Editing an antibody against a peptidase S24/S26 domain

A lysine on one of the target's strands offered a positive charge that the starting antibody met with aspartates from its third heavy-chain loop, CDR-H3. The target was a peptidase S24/S26A/S26B/S26C domain-containing protein from Pseudomonadota, and the binder was an antibody Fv. All structures and binding changes here were computed rather than measured, and reflect how a structure prediction model judged each variant's interface.

Target: MLNIIKVQGNSMLPELTHGDFVVVSKLYRTLNVGDMVVAEHSTYACIIKRITQISKVKGLLLSGDNKSSISSHQIGWVSKDDIWGKVRLKVKS

Starting antibody: VH: QVQLVQSGSELKKPGASVKVSCKASGYTSAVSSMNWVRQAPGQGLEWMGWIRLFTRKPTYAQGFTGRFVFSLDTSVSTAYLQISSLKAEDTAVYYCARQDFPLDGDEPGPRNLDVWGQGTTVTVSS VL: DIQMTQSPSTLSASVGDRVTITCRASQSIENLLAWYQQKPGKAPKLLIYKADNLASGVPSRFSGSGSGTEFTLTISSLQPDDFATYYCQQTLNRLWTFGQGTKLEIK

Structure prediction before any mutation:
Amino acid sequence: MLNIIKVQGNSMLPELTHGDFVVVSKLYRTLNVGDMVVAEHSTYACIIKRITQISKVKGLLLSGDNKSSISSHQIGWVSKDDIWGKVRLKVKS
Amino acid sequence: QVQLVQSGSELKKPGASVKVSCKASGYTSAVSSMNWVRQAPGQGLEWMGWIRLFTRKPTYAQGFTGRFVFSLDTSVSTAYLQISSLKAEDTAVYYCARQDFPLDGDEPGPRNLDVWGQGTTVTVSS
Amino acid sequence: DIQMTQSPSTLSASVGDRVTITCRASQSIENLLAWYQQKPGKAPKLLIYKADNLASGVPSRFSGSGSGTEFTLTISSLQPDDFATYYCQQTLNRLWTFGQGTKLEIK
């Protein structure tokens, strides 16, 4: 199942800018380092970030591509159950 | 602007079923959740649970895990609340309400209900 | 379950008054508290999120404060449009709860 979602903010600069759209799929076999994902977060609500580390015990570490984005330390470990989907395509506005 | 339009009032007898619809108009992000909130006459708001639009997975509040079913028909942008085996104490206004998240997450995000339907009155009497 | 208790249950006030409504959580909910306004026959309207952030279009006379277990909603100078029922809501986890409501009546 594919969904189109509007990006608000610049955490994934330079690849995505505010107002861009992404195509997100919940149909994936694996999550890998370097994948761009959409996830639910207890503090930051809904985030789009890149997987930087995977732990079977702790879950996923995520970061924005933009240097000024919140850090993996601020985000903390994210459970695989909170991953809403993998970004497949970007659509520039 | 997103609007939520609910189906009309229902008058039912005990033991019957009712299905309340909540249609979204305007642009709605797929990362949203649709929430259901009950308000009995003269009473406060009671959160019943939610269904995530993207995963279609419902979560029910305690006390709503039996006779209450949330569902979606994404082909018509509509969420449903079905109540089976209706009881007199099910008499209430039922609201749908959207929780929408800006997709970036560099600021602590709202966890709140920012768009509400107009409410559907369900009356259960013999 | 996290119980939310509001006080007072009913408050009478005059236009121009400063009013304060309180909300107490049975355990810490950090700053994950929202305030809603509801007028008779209408759906609730979001006023405040994350304890002290004004929702879009909400007049600046509304403010929120608090963290942990104690929260307040303040209206600095009450207007005729503010007579309504106010609800707090905790949003810490997936089992959200509302307070019982505070009815603000014209004196």

Antibody residues carry H: or L: for the heavy or light chain, and target residues have no prefix. Numbering is sequential along each chain and follows no antibody scheme. A script made each design by editing the parent sequence, meaning the best one so far.

The first design combined H:Y27R + H:F54I + H:D104E. H:Y27 in CDR-H1 had hydrogen-bonded to the K6 backbone, and H:F54 in CDR-H2 had rested against N3, K26 and W84. H:D104 in CDR-H3 had formed a salt bridge with K49 and hydrogen bonds with N10, S11 and C46. The combination was predicted to be harmful and was dropped. The model could not place the antibody reliably. A longer acid may have fitted poorly beside S11, but no single edit could be blamed.

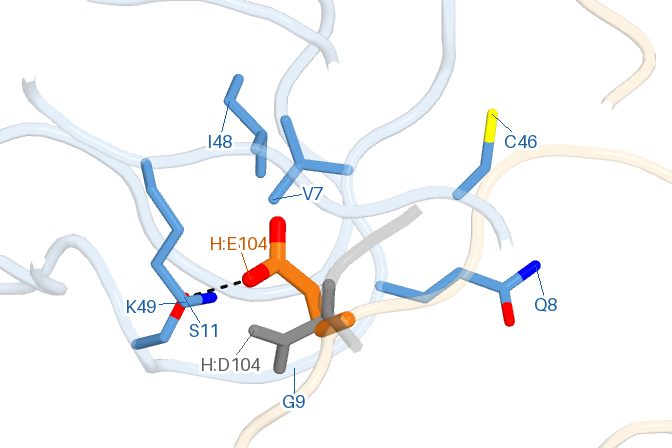
H:D104E near S11, C46 and K49, with the old side chain in gray, the new one in orange and target residues in blue. In every panel, a dashed line is a polar contact in that particular model; the description keeps to bonds found in a majority of the models.

H:G109A added a methyl group to a CDR-H3 glycine whose backbone bonded to that of T43. Predicted binding was essentially unchanged, and the parent sequence stayed. The alanine kept the T43 bond. Elsewhere, H:D104 gained contact with I48 but lost its backbone bond to K49, and H:G105 lost its bond to C46, changes that may have offset one another.

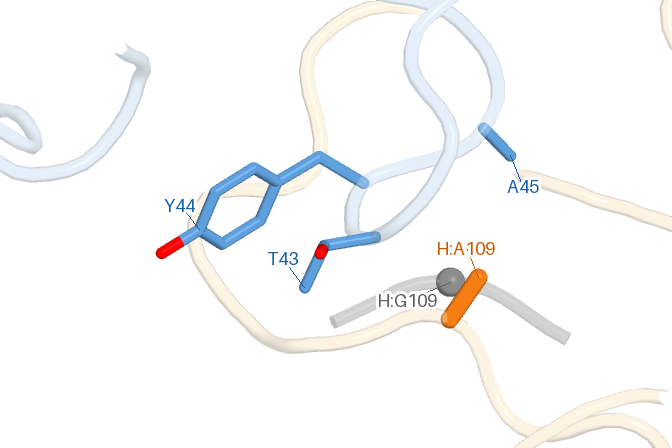
H:G109A beside target residues T43, Y44 and A45.

H:D106P replaced the CDR-H3 aspartate that paired with K49, hydrogen-bonded to S69 and lay against I70. The result was a predicted loss, so the aspartate remained. No dependable pose emerged. Proline both removes the charge and restricts the backbone, and this design alone could not separate those effects.

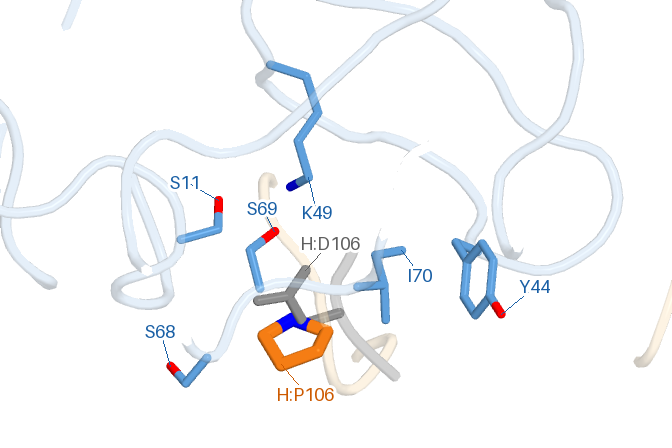
H:D106P with K49, S69 and I70 of the target.

H:L103R altered the CDR-H3 leucine that sat among I5, V38, C46, I47 and I48 while its backbone bonded to Q8. The edit was computed to be unfavorable and was discarded. The binding geometry became uncertain, plausibly because a charged side chain is costly to bury among nonpolar strand residues.

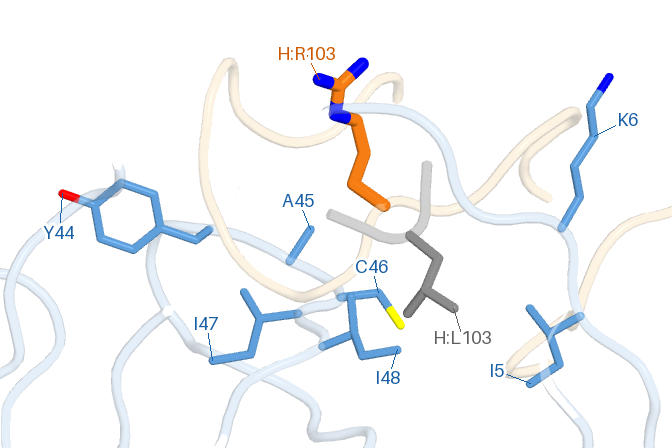
H:L103R laid onto the earlier pose, near I5, C46, I47 and I48.

H:W50I changed a CDR-H2 tryptophan that had no consistent contact with the target. Predicted binding was weaker, and the tryptophan was retained. There was no trustworthy pose, and contacts did not explain the loss. A large ring at this position often supports neighboring antibody loops, so the effect may have been indirect.

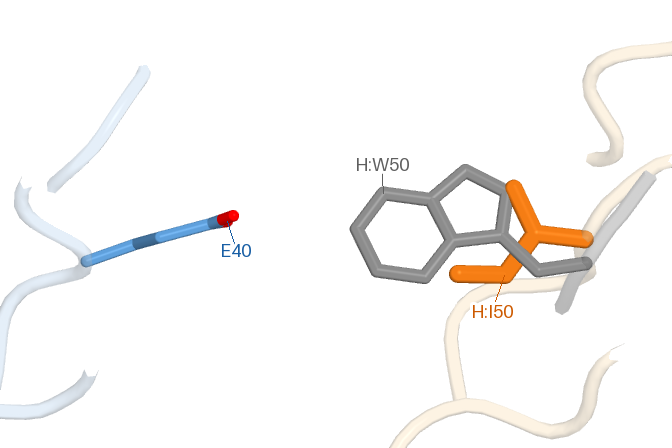
H:W50I superimposed on the earlier pose, with target residue E40.

H:D106M put a flexible, uncharged side chain in place of the aspartate facing K49, S69 and I70. It was predicted to diminish binding and was not kept. The complex again could not be placed with confidence. Since methionine lacks proline's backbone restriction, the simplest reading of both results was that the aspartate's charge and hydrogen bonding mattered.

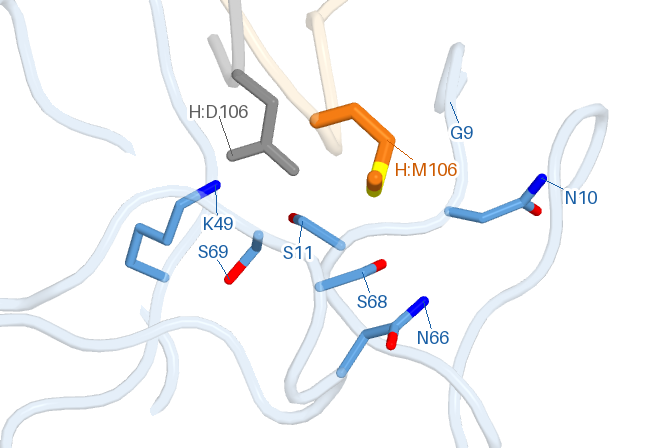
H:D106M near S11, K49 and S69 of the target.

H:P110L exchanged a CDR-H3 proline that made no lasting target contact. This was predicted to be harmless but brought no advantage, leaving the parent sequence as it was. The leucine only grazed A45, probably too lightly for its added nonpolar surface to count.

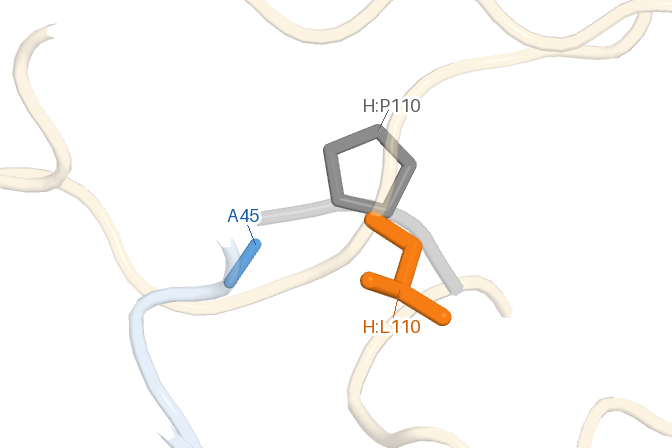
H:P110L next to target residue A45.

H:L103Y placed an aromatic ring where leucine had nestled among I5, V38 and C46 through I48. The edit was predicted to be harmful, and leucine stayed. No reliable pose was found. Arginine and tyrosine are both larger and more polar than leucine, suggesting that this patch suited a compact, wholly nonpolar side chain.

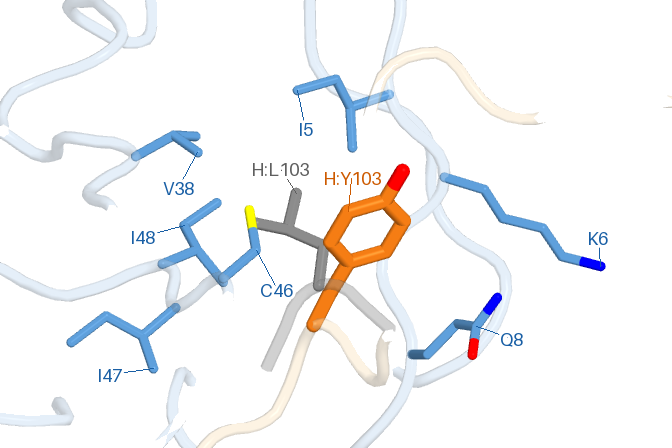
H:L103Y among target residues I5, V38, C46 and I48.

H:G105A changed the glycine between H:D104 and H:D106, whose backbone had bonded to that of C46. It was predicted to boost binding and became the parent sequence. The alanine merely brushed Q8 and C46, without the old bond. H:D104 gained contact with I48, while losing its packing against S11, its bond to N10 and its backbone bond to K49. These contacts did not explain the gain. Alanine allows fewer backbone conformations than glycine and may have steadied the loop.

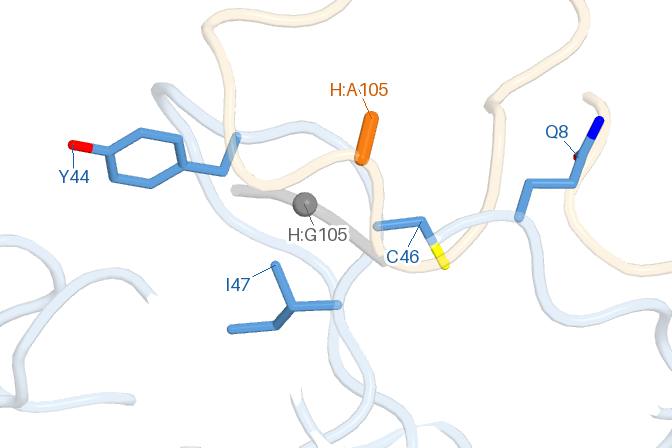
H:G105A with Q8, Y44, C46 and I47 of the target.

H:G109A was then made on this new parent sequence, where the glycine still bonded to the T43 backbone. This time it was computed to be favorable and was carried forward. The alanine preserved that bond and settled against A45, although H:L103 lost contact with V7 and V38. Added packing or a stiffer loop may have helped, but apparently only with H:A105 present, since the same edit had been neutral without it.

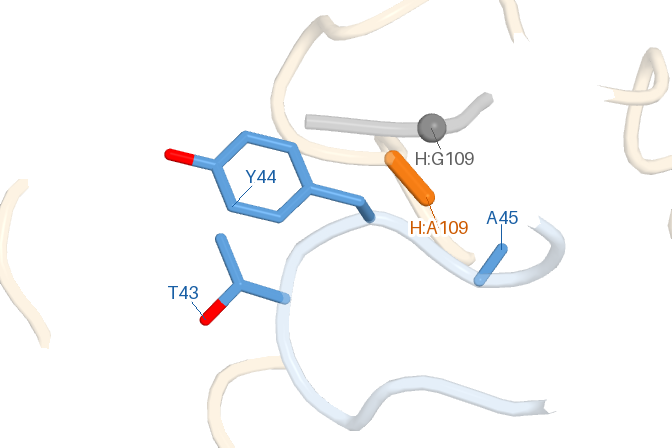
H:G109A alongside the target's T43, Y44 and A45.

H:L53I moved the branch point of a CDR-H2 side chain that had no regular target partner. Predicted binding stayed about level, and the edit was not adopted. Isoleucine found no partner either. H:L103 regained V7 while H:V31 in CDR-H1 lost I5, perhaps an even trade.

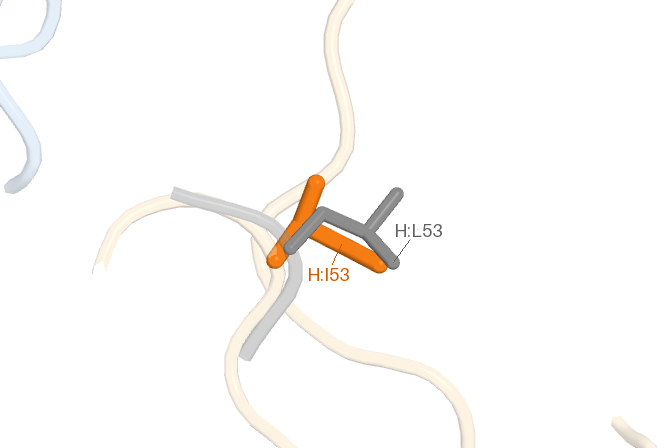
H:L53I, with the old binder laid onto the new pose and no target residue close enough to draw.

H:F54N substituted a small polar amide for the ring that now lay against N3, I5, V24 and W84. The computed effect was neutral, so phenylalanine stayed. Asparagine kept contact with W84 and hydrogen-bonded to K26, and H:R52 gained a salt bridge with D82. Meanwhile H:V31 lost I5 and H:T55 lost W84. New polar contacts seemed to compensate for lost packing, implying that the ring was dispensable.

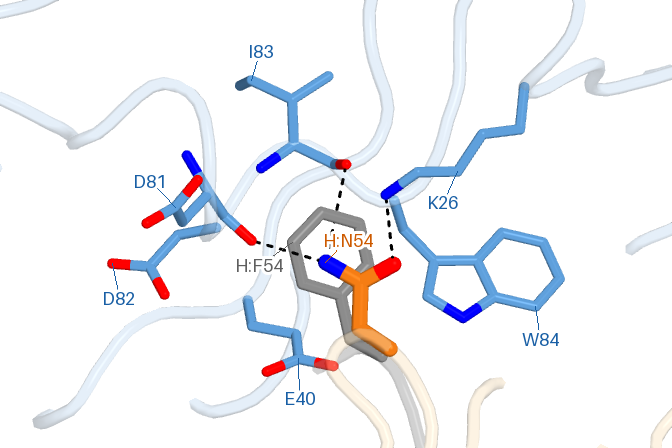
H:F54N near K26, D82 and W84, with the old binder laid onto the new pose.

The next design was H:F54T + H:A105T + H:E107L. The phenylalanine had contacted N3, I5, V24 and W84, whereas H:A105 had only skimmed Q8, and H:E107 had just reached T43 and Y44. A large predicted loss followed, and all three edits were dropped. No credible pose remained to inspect. A branched threonine might have crowded CDR-H3 at H:105, but that edit was never tested alone.

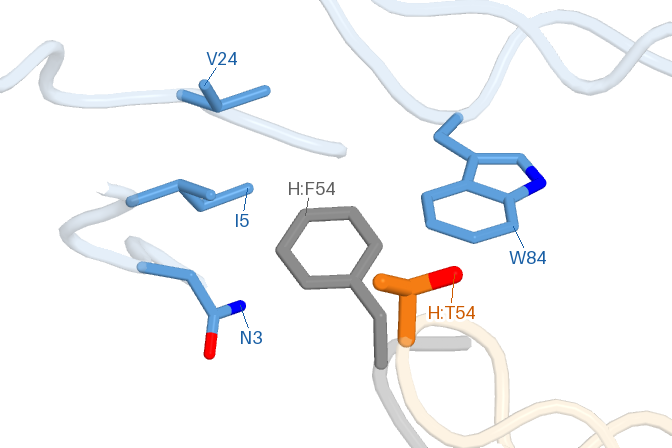
H:F54T overlaid on the earlier pose, with N3, I5, V24 and W84.

H:D104Y replaced the aspartate that, in this parent sequence, paired with K49 and hydrogen-bonded to S11, C46 and I48. Predicted binding was far weaker, and the aspartate was kept. The model gave no convincing placement. Tyrosine cannot supply the salt bridge, and its bulk probably disrupted a polar site suited to a short acid. The earlier design containing H:D104E was consistent with this view, though its other edits clouded the comparison.

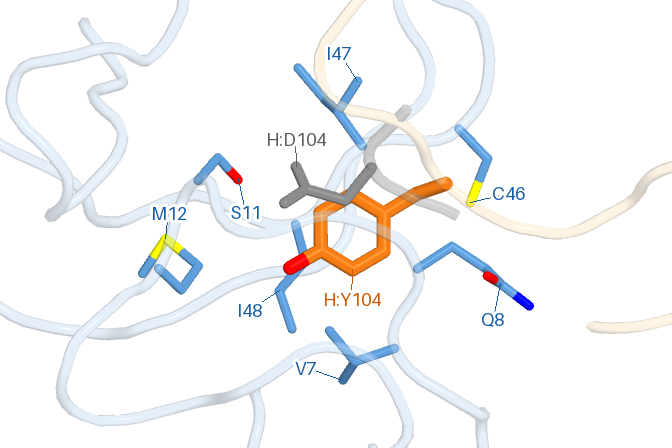
H:D104Y near Q8, S11, M12 and I48 of the target.

H:F54L + H:N112Y + L:E30K involved both chains. H:F54 had leaned on N3, I5, V24 and W84, while H:N112 in CDR-H3 and L:E30 in CDR-L1 had no persistent target contacts. Together the edits were predicted to be helpful, and all entered the parent sequence. Leucine lay against E40, D82 and W84, and the other new residues still did not engage the target. H:R52 gained a salt bridge with D82, H:Y27 reached F21, and H:V31 traded I5 for E40. H:T55 lost W84, and H:D104 lost its bond to the I48 backbone. A smaller nonpolar residue may have let CDR-H2 settle near D82, but the credit could not be divided. The same salt bridge had appeared with H:F54N without a predicted gain.

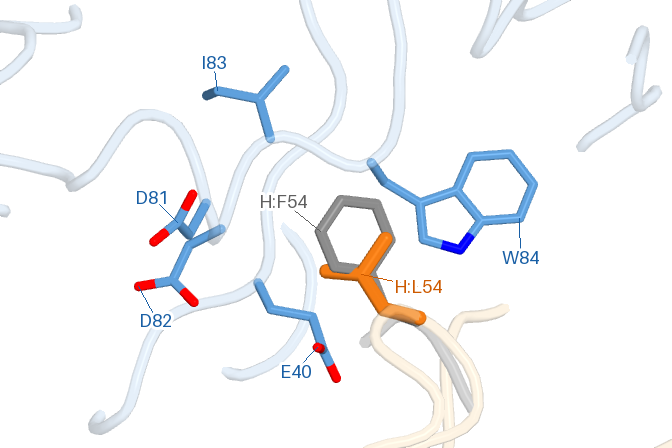
H:F54L beside E40, D82 and W84, with the old binder superimposed on the new pose.

H:A30P changed a CDR-H1 alanine that had touched N3 at the start but no longer held any steady contact. Predicted binding was stronger, and the edit was kept. Proline fitted against I5, C46 and W84, and its backbone hydrogen-bonded to W84, while H:Y27 lost F21. Its rigid nonpolar ring probably covered this hydrophobic surface and helped orient the backbone for that bond.

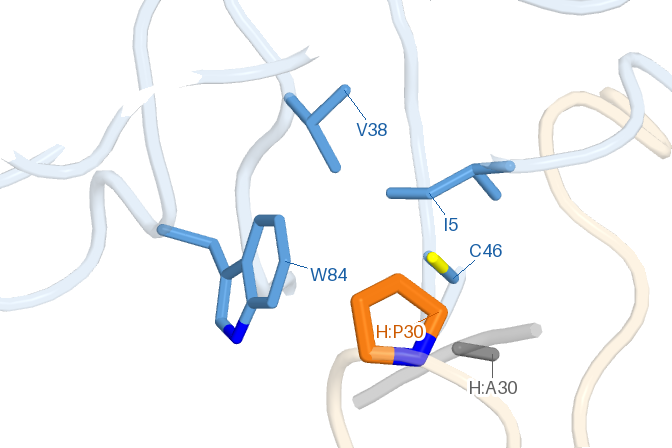
H:A30P near I5, V38, C46 and W84, with the old binder laid onto the new pose.

The best design overall carried H:A30P + H:F54L + H:G105A + H:G109A + H:N112Y + L:E30K. Its predicted binding was far stronger than that of the starting antibody, although confidence in the modelled interface was only moderate.

Final antibody: VH: QVQLVQSGSELKKPGASVKVSCKASGYTSPVSSMNWVRQAPGQGLEWMGWIRLLTRKPTYAQGFTGRFVFSLDTSVSTAYLQISSLKAEDTAVYYCARQDFPLDADEPAPRYLDVWGQGTTVTVSS VL: DIQMTQSPSTLSASVGDRVTITCRASQSIKNLLAWYQQKPGKAPKLLIYKADNLASGVPSRFSGSGSGTEFTLTISSLQPDDFATYYCQQTLNRLWTFGQGTKLEIK

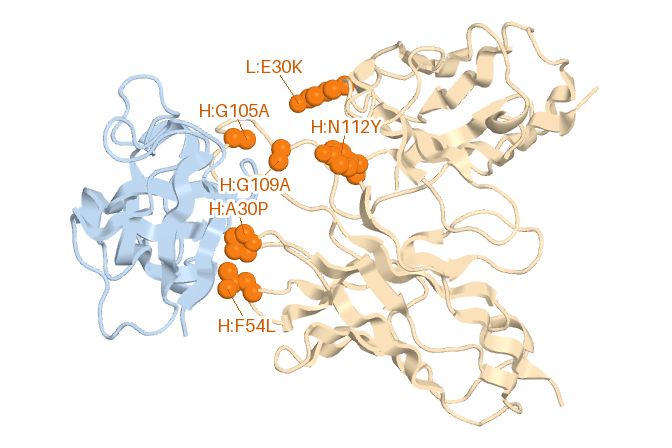
The final complex, with the target in pale blue, the binder in pale orange and side chains that differ from the start as orange spheres.

Against this target, the predictions favored a CDR-H3 built around a compact hydrophobic residue and short acids. H:L103 covered the patch formed by I5, V7, V38 and C46 through I48, while H:D104 and H:D106 engaged K49 and the nearby loops. Along the rest of CDR-H3, H:F101 met A45, H:P102 met Q8, H:P108 lay on T43 and Y44, and H:R111 bonded to the S42 backbone. Alanine was preferred to glycine at H:105 and, once that was in place, at H:109.

Around W84, the predictions favored nonpolar packing from H:P30 and H:V31, with H:R52 pairing with E40 and D82. H:54 was more permissive, tolerating asparagine and taking leucine as part of a favorable combination. The predictions argued against larger polar or charged residues at H:103, against removing the acid at H:104 or H:106, and against treating H:W50 as expendable because it lacked steady contact with the target.